A binder for this site had to cope with mixed chemistry, a largely helical surface where leucine and aromatic side chains lie close to glutamates, an arginine and a glutamine. Covering nonpolar groups can drive association, but polar groups buried along the way need partners to replace the water they lose. The target was an RNA polymerase sigma-70 region 2 domain-containing protein from Bacillaceae, and the binder was a nanobody. All structures and outcomes here are model predictions, and experiments might show something different.

Target sequence: MKINKQQLYDIITAKDQSAFELFYDQYEVFLYQTVRCQVSTTEEAERILEDTLKSLWNDPSLLNTFKESRLSLLLAKIIYSILFNPLEKMS

Starting nanobody sequence: QVQLQESGGGLVQAGGSLRLSCAASGSLSGISVLGWYRQAPGKEREQVAGIARNGFTKYADSVKGRFTISRDNDTVYLQMNSLKPEDTAVYYCAAIRYTADYSRPYLGYWGQGTQVTVSS

Computed backbone of the complex, before any changes:
Amino acid sequence: MKINKQQLYDIITAKDQSAFELFYDQYEVFLYQTVRCQVSTTEEAERILEDTLKSLWNDPSLLNTFKESRLSLLLAKIIYSILFNPLEKMS
Amino acid sequence: QVQLQESGGGLVQAGGSLRLSCAASGSLSGISVLGWYRQAPGKEREQVAGIARNGFTKYADSVKGRFTISRDNDTVYLQMNSLKPEDTAVYYCAAIRYTADYSRPYLGYWGQGTQVTVSS
Repeated sequence: MKINKQQLYDIITAKDQSAFELFYDQYEVFLYQTVRCQVSTTEEAERILEDTLKSLWNDPSLLNTFKESRLSLLLAKIIYSILFNPLEKMS
Repeated sequence: QVQLQESGGGLVQAGGSLRLSCAASGSLSGISVLGWYRQAPGKEREQVAGIARNGFTKYADSVKGRFTISRDNDTVYLQMNSLKPEDTAVYYCAAIRYTADYSRPYLGYWGQGTQVTVSS
């Protein structure tokens, strides 16, 4: 059974590393493919995916950024939003 | 190398509309995100809108519902409706290329800017 949005929020809030690794194992291929479509190389995609996972781990409120009940769609929107972080810092 | 040039700015009365364009010279194939920033006199440059390769968009709260970013091949647009005097600023097109280089994770490119002035 795949981890859902509320379960992931609870996992991150509790800082449960083992459960977070299970979440990653369940979603790894989807997350990678989502990032890979937005960049030019495999190495770029891997770096951005790592940054995305660190952002989620550090701030579970990211799961509330979008009104989306399905975790896979929510995660895709979060990835797309993180792509704008350099623009926010360029000012 | 990517070079960006804005156009479409001007003077408009409050409540009016403008459409900004950003033409790119060079290839956008490696560009992950395109966006619009603005800078009013005496203020810091702020993000207005961004668009990713797949069409996903992000807007500043101050412009949501009034501004629309879009992309057509090598041109990015900002449709600005219901303009207010506080939208007066120089508007800049910006582009982000992500890299694999951990010491320099992205490259940013700026346009020259186009003035938008909204009179009351």

Residues are numbered sequentially along each chain, without an antibody numbering scheme. Substitutions were always in the nanobody, and each design was compared with its parent, the best design up to that point.

The first design carried P105L in CDR3, where the proline backbone made a hydrogen bond to target R47. It scored below the parent, and no reliable binding pose emerged. Leucine retains the backbone carbonyl, so the missing feature may have been the proline ring, which restricts the shape of a loop.

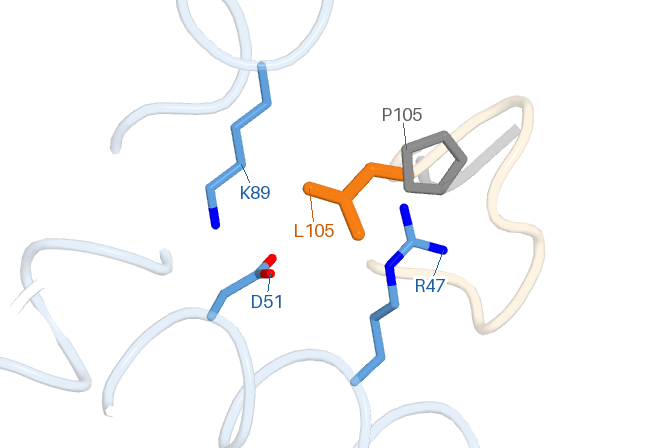
P105L near target R47, D51 and K89, with the old side chain gray, the new one orange and target residues blue, as in all close-ups. The close-ups each come from a single predicted structure, whose polar contacts are dashed; the text goes by what most predictions agree on, which may be fewer bonds.

Next came G50D+F56Y+I96V. In CDR2, G50 grazed target F84, and F56 lay against target F66, Y80 and F84. In CDR3, I96 touched target P86, L87 and M90. The combination scored above the parent and took its place. D50 now packed against target F84, although it brought a negative charge close to target E88. Y56 kept target Y80 and F84 but left F66, while V96 kept target P86 and L87 but left M90. Elsewhere, binder A52 gained contact with target Y80 and F84, and binder Y37 packed against target E88. A closer fit around the aromatic pair may have outweighed the charge repulsion, but no single substitution could be credited.

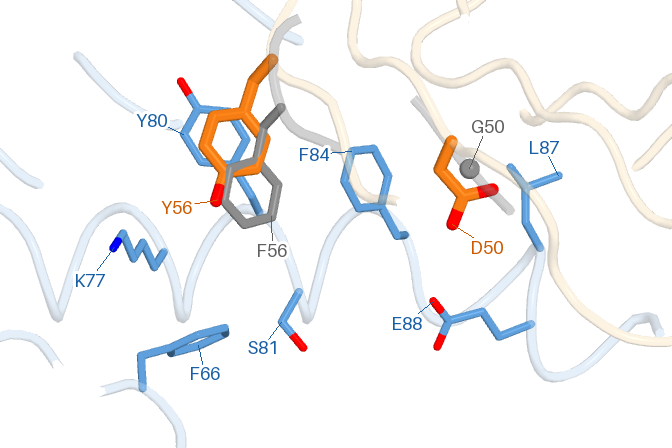
F56Y and G50D with target F66, Y80, F84, L87 and E88.

N54Q+V96G+Y102F altered both CDR2 and CDR3. N54 had hydrogen-bonded to target Q38 and Y80, V96 had covered target P86 and L87, and Y102 had rested on target R47 while hydrogen-bonding to target E50. This design scored far below the parent and could not be placed with confidence. A lengthened amide, a deleted nonpolar side chain and a missing hydroxyl were all plausible causes.

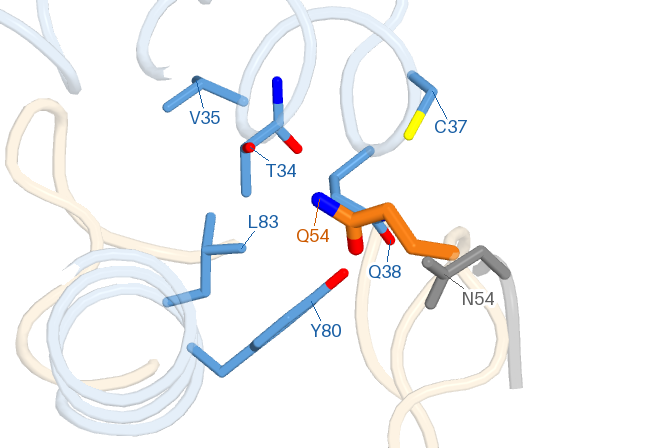
N54Q laid onto the parent's pose, near target C37, Q38 and Y80.

V96F+T99G+P105L stayed within CDR3, replacing the valine on target P86 and L87 and two residues whose backbones bonded to target R47. It fell far below the parent, with no dependable pose. Phenylalanine may have crowded the valine's space, while adding glycine and removing proline probably loosened the loop.

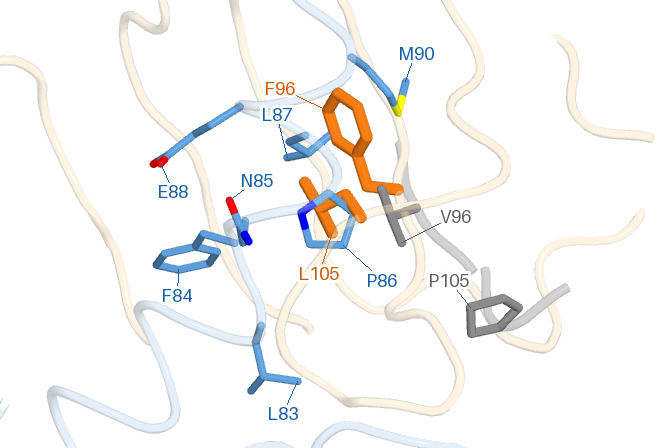
V96F and P105L on the parent's pose, with target L83, P86, L87 and M90.

In Y56R+Y102K, two tyrosines became positively charged residues. Y56 had packed on target Y80 and F84, and Y102 had met target R47 and E50. The result was far below the parent, and the complex was left uncertain. Both positions lost a flat ring, and the lysine, though it might pair with target E50, could also have been repelled by target R47.

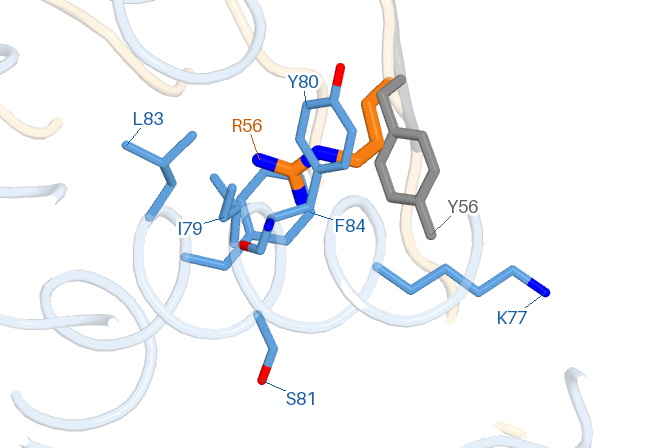
Y56R overlaid on the parent's pose, beside target K77, Y80 and F84.

I51A+N54T changed neighboring parts of CDR2. I51 had only brushed target F84, whereas N54 bonded to target Q38 and Y80. The pair scored below the parent. T54 preserved those hydrogen bonds and added packing on target C37, and A51 remained at the fringe of target F84, so the contacts did not explain the decline. Shrinking the isoleucine may have weakened the loop's internal support.

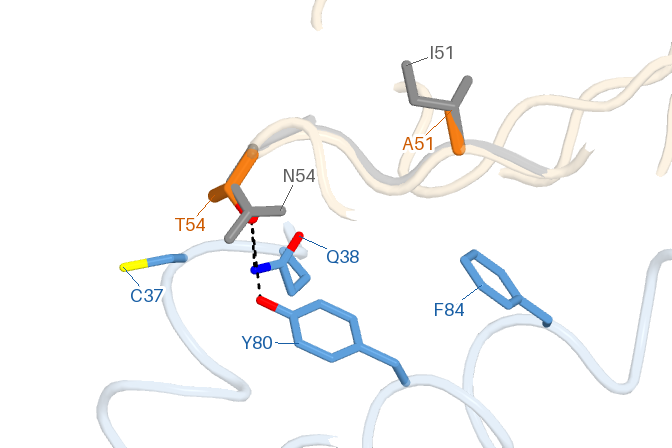
N54T and I51A with target C37, Q38, Y80 and F84.

G35A+G108N gave side chains to two glycines, G35 in CDR1, in marginal contact with target L87, and G108 in CDR3, at the edge of target M90. The design ranked far below the parent and yielded no trustworthy pose. Glycine fits tight spaces and allows unusual backbone angles, so either position could have mattered despite its slight contact.

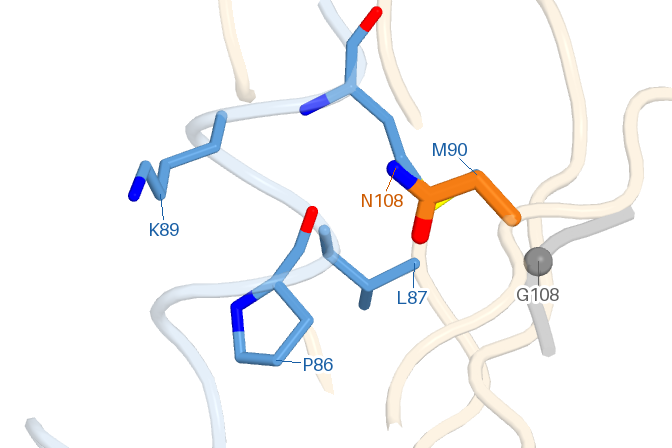
G108N placed on the parent's pose, near target P86, L87 and M90.

P105H+Y109R replaced the proline bonded to target R47 and a CDR3 tyrosine that scarcely reached target M90. It scored far below the parent, without a convincing pose. As with leucine at 105, losing the proline's constraint was a likely contributor, although the new arginine could have shared the blame.

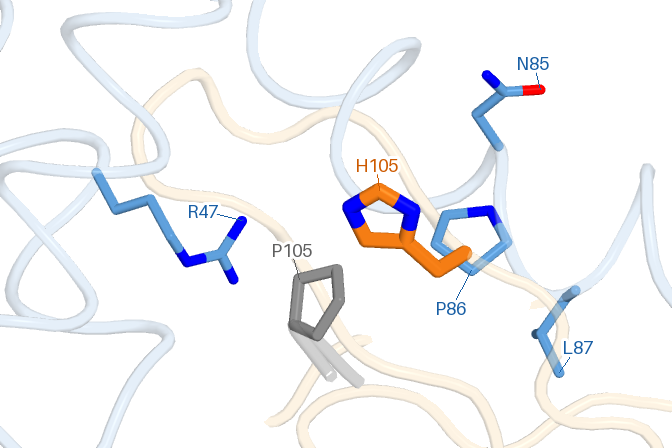
P105H on the parent's pose, with target R47, N85, P86 and L87.

S32V+I51L followed. S32 in CDR1 hydrogen-bonded to the backbone of target Q38, and I51 lay at the margin of target F84. Here the outcome was far below the parent, with the binder's placement unresolved. Valine has no hydroxyl with which to make the serine's bond, and the differently branched leucine may also have disturbed CDR2.

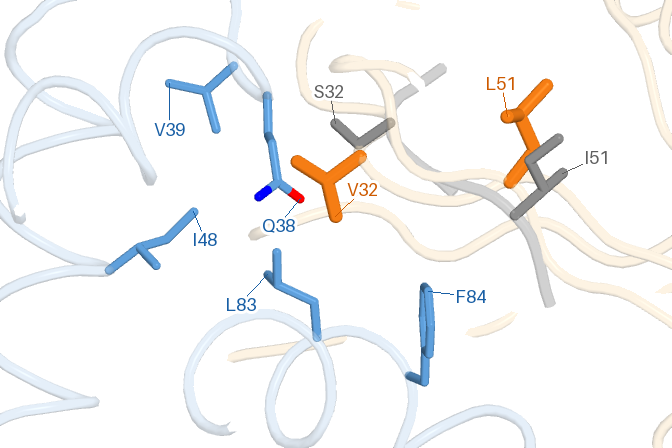
S32V and I51L with target Q38, V39, L83 and F84.

A52L enlarged a CDR2 alanine that touched target Y80 and F84. It scored above the parent and was carried forward. L52 kept both aromatic contacts and reached target Q38 and L83 as well. Binder A100 gained target E44, while binder V33 lost target L83 and binder Y37 stopped packing on target E88. Because this substitution stood alone, the gain belonged to it, most likely because leucine filled a largely nonpolar space that alanine had left partly empty.

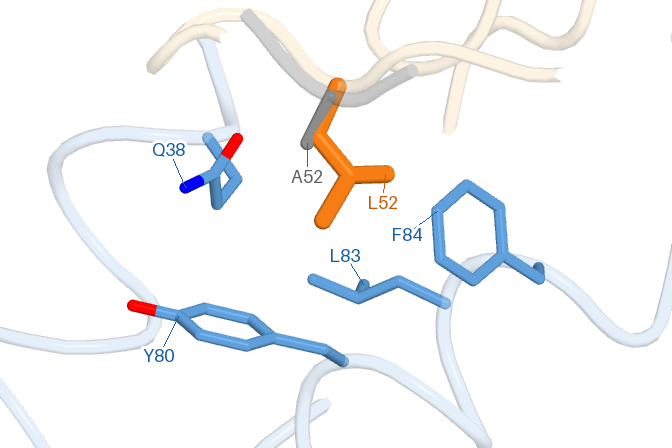
A52L among target Q38, Y80, L83 and F84.

R53Q+T99R+A100Y was built on this new parent. R53 in CDR2 had packed and hydrogen-bonded along target Q38, V39 and S40. T99 had bonded through its backbone to target R47, and A100 had sat against target E43 and E44. The design landed far below the parent and gave no reliable pose. Glutamine lacks arginine's reach, and the bulkier CDR3 residues may not have fitted, with R99 also putting a like charge near target R47.

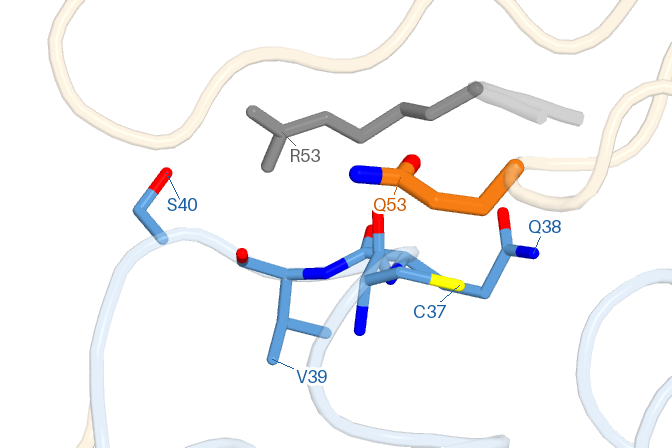
R53Q laid onto the parent's pose, alongside target Q38, V39 and S40.

Y98P replaced a CDR3 tyrosine that packed against target I48, L83 and P86 and hydrogen-bonded to the backbone of target I82 and L83. It scored far below the parent, and the predicted arrangement was uncertain. Proline offers neither the broad ring nor the hydroxyl, and it may have bent the loop as well.

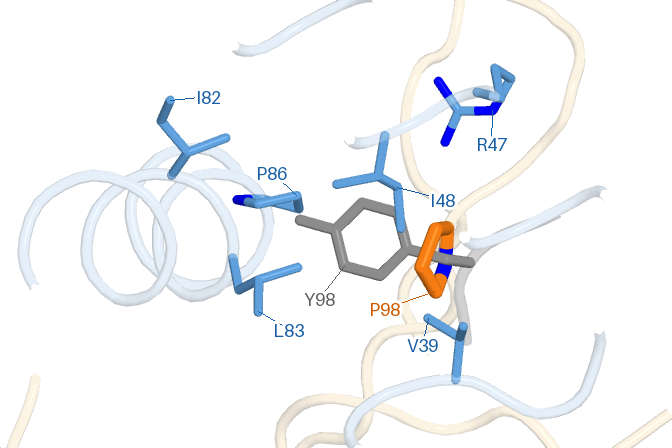
Y98P on the parent's pose, with target I48, I82, L83 and P86.

Y98N put a small amide in place of the same tyrosine, amid target I48, L83 and P86. This design also came out far below the parent, with no credible pose. Asparagine can donate hydrogen bonds and is easier on the backbone than proline, which suggested that the tyrosine's length and nonpolar surface were needed.

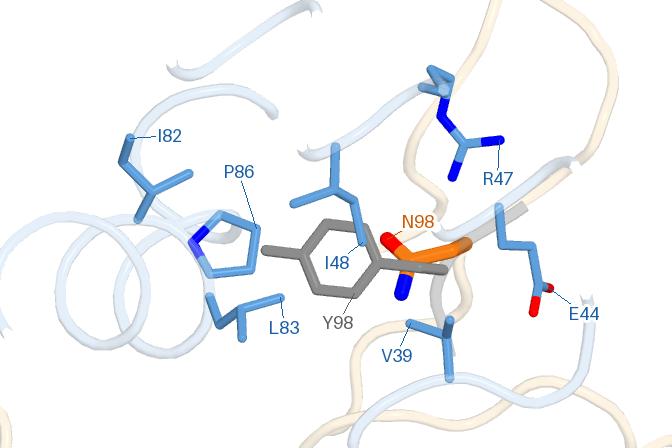
Y98N with target V39, I48, I82, L83 and P86.

R53Y+N54L+A100S changed the arginine along target Q38 to S40, the asparagine bonded to target Q38 and Y80, and the alanine against target E43 and E44. It scored far below the parent and lacked a dependable pose. Leucine at 54 could make no side-chain hydrogen bonds, and tyrosine at 53 differed in shape and charge, but their effects could not be separated from the serine's.

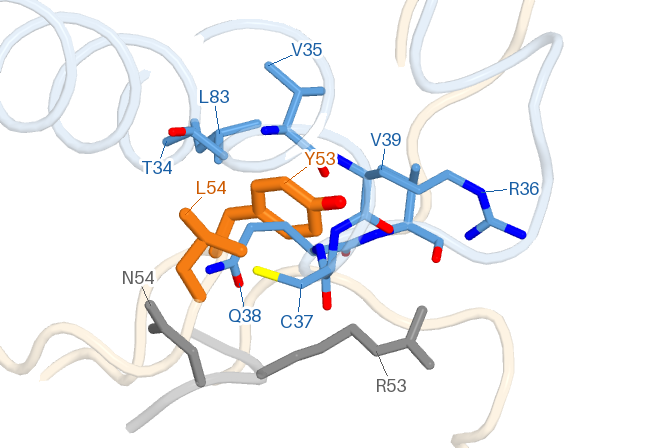
R53Y and N54L overlaid on the parent's pose, near target C37, Q38 and V39.

G30F+L107D altered a CDR1 glycine that just reached target S40 and a CDR3 leucine with no consistent target contact. This pair scored above the parent and succeeded it. F30 packed on target V39 and S40, while binder R53 gave up its contacts with those residues and kept Q38. D107 still made no lasting contact. The ring probably covered this target loop more effectively, though an indirect benefit from the aspartate could not be excluded.

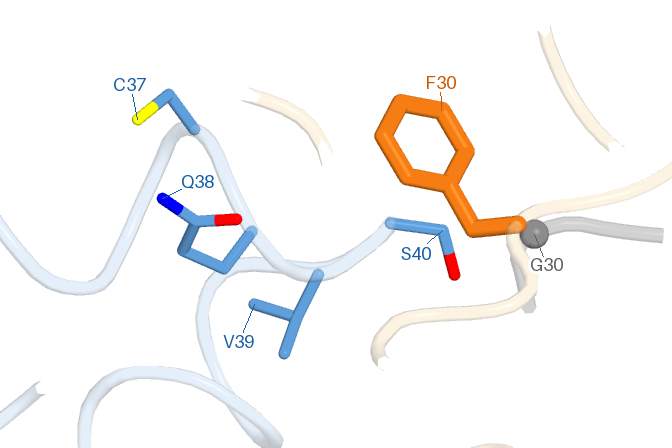
G30F beside target C37, Q38, V39 and S40.

R53L replaced an arginine that by then only packed on target Q38 and bonded to it through the binder backbone. The design scored far below the parent, and no secure pose was found. Leucine could in principle make both contacts, so they did not account for the loss. Together with the earlier glutamine and tyrosine designs, this hinted that arginine's charge or long, flexible shape mattered.

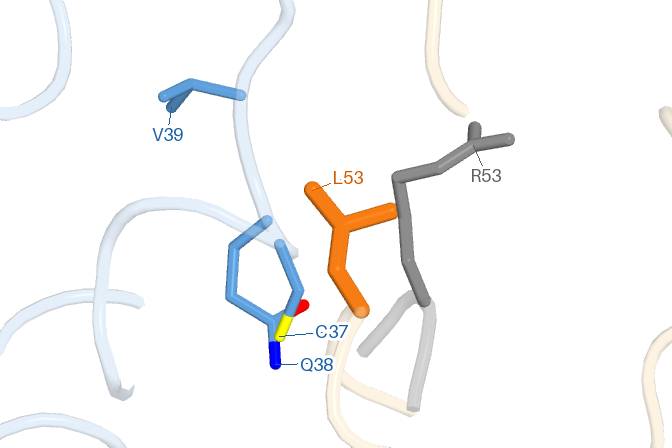
R53L on the parent's pose, with target C37, Q38 and V39.

Y56W+Y109M exchanged the tyrosine on target Y80 and F84 and the one skirting target M90. It ranked far below the parent, with an unreliable pose. Position 56 had accommodated phenylalanine and tyrosine, so tryptophan may have been too wide. However, both designs that replaced Y109 fared poorly, and its loss could equally have been responsible.

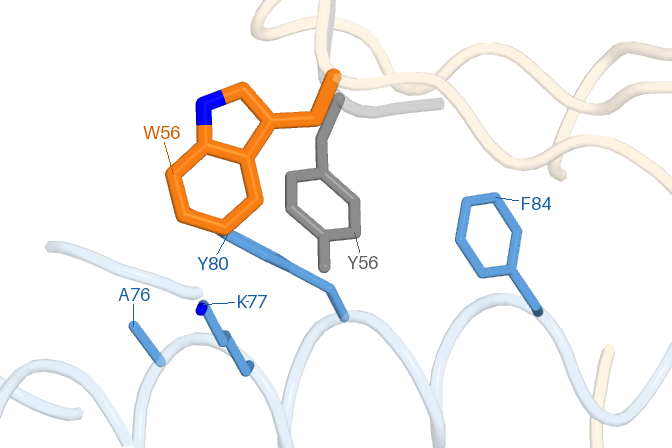
Y56W placed on the parent's pose, near target K77, Y80 and F84.

R97T+Y98W changed adjacent CDR3 residues. R97 had no persistent target contact, while Y98 lay against target I48, L83 and P86 and bonded to the L83 backbone. The design scored far below the parent and could not be positioned reliably. Tryptophan supplies an aromatic surface but is wider and holds its hydrogen-bond donor elsewhere. A need for tyrosine's particular geometry would fit all the variants at 98, although R97T may have contributed here.

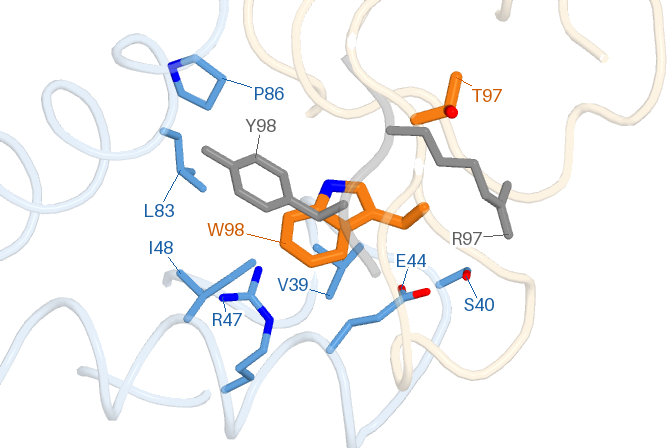
Y98W and R97T on the parent's pose, with target R47, I48, L83 and P86.

The best design overall was therefore the one that introduced G30F+L107D. It carried G30F+G50D+A52L+F56Y+I96V+L107D relative to the starting nanobody, scored far above it, and had a confidently predicted interface.

Final nanobody sequence: QVQLQESGGGLVQAGGSLRLSCAASGSLSFISVLGWYRQAPGKEREQVADILRNGYTKYADSVKGRFTISRDNDTVYLQMNSLKPEDTAVYYCAAVRYTADYSRPYDGYWGQGTQVTVSS

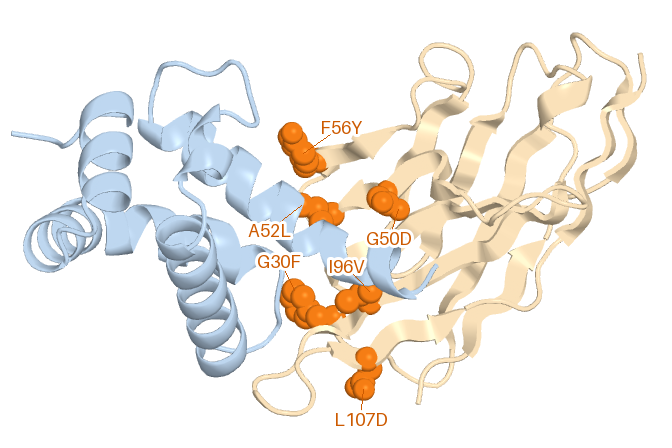
The whole final complex, with the target pale blue, the binder pale orange and side chains that differ from the start as orange spheres.

The predictions favored a binder that closely covered the target's nonpolar stretch of Y80, L83, F84, P86 and L87. On the binder, that meant a leucine-sized side chain at 52, a single aromatic ring at 56, a branched aliphatic residue at 96 and tyrosine at 98, which combined packing with a hydrogen bond to the target backbone. The clearest evidence concerned 52 and 98, since each was changed alone. Phenylalanine at 30, over target V39 and S40, appeared useful, but was tested only together with D107.

Around that core, the predictions favored keeping the polar partners: binder S32, R53 and N54 around target Q38, and a CDR3 in which the T99 and P105 backbones met target R47 and Y102 reached target E50. Binder K58 paired with target E88, and framework Y37 and W110 covered the target's C-terminal end, though these three were never varied. The changes to avoid were replacing Y98, R53 or P105 and, less certainly, removing hydrogen-bonding groups, putting bulkier rings at 56 or 96, or altering I51, G35, G108 and Y109, which may have supported the loops while making little contact with the target.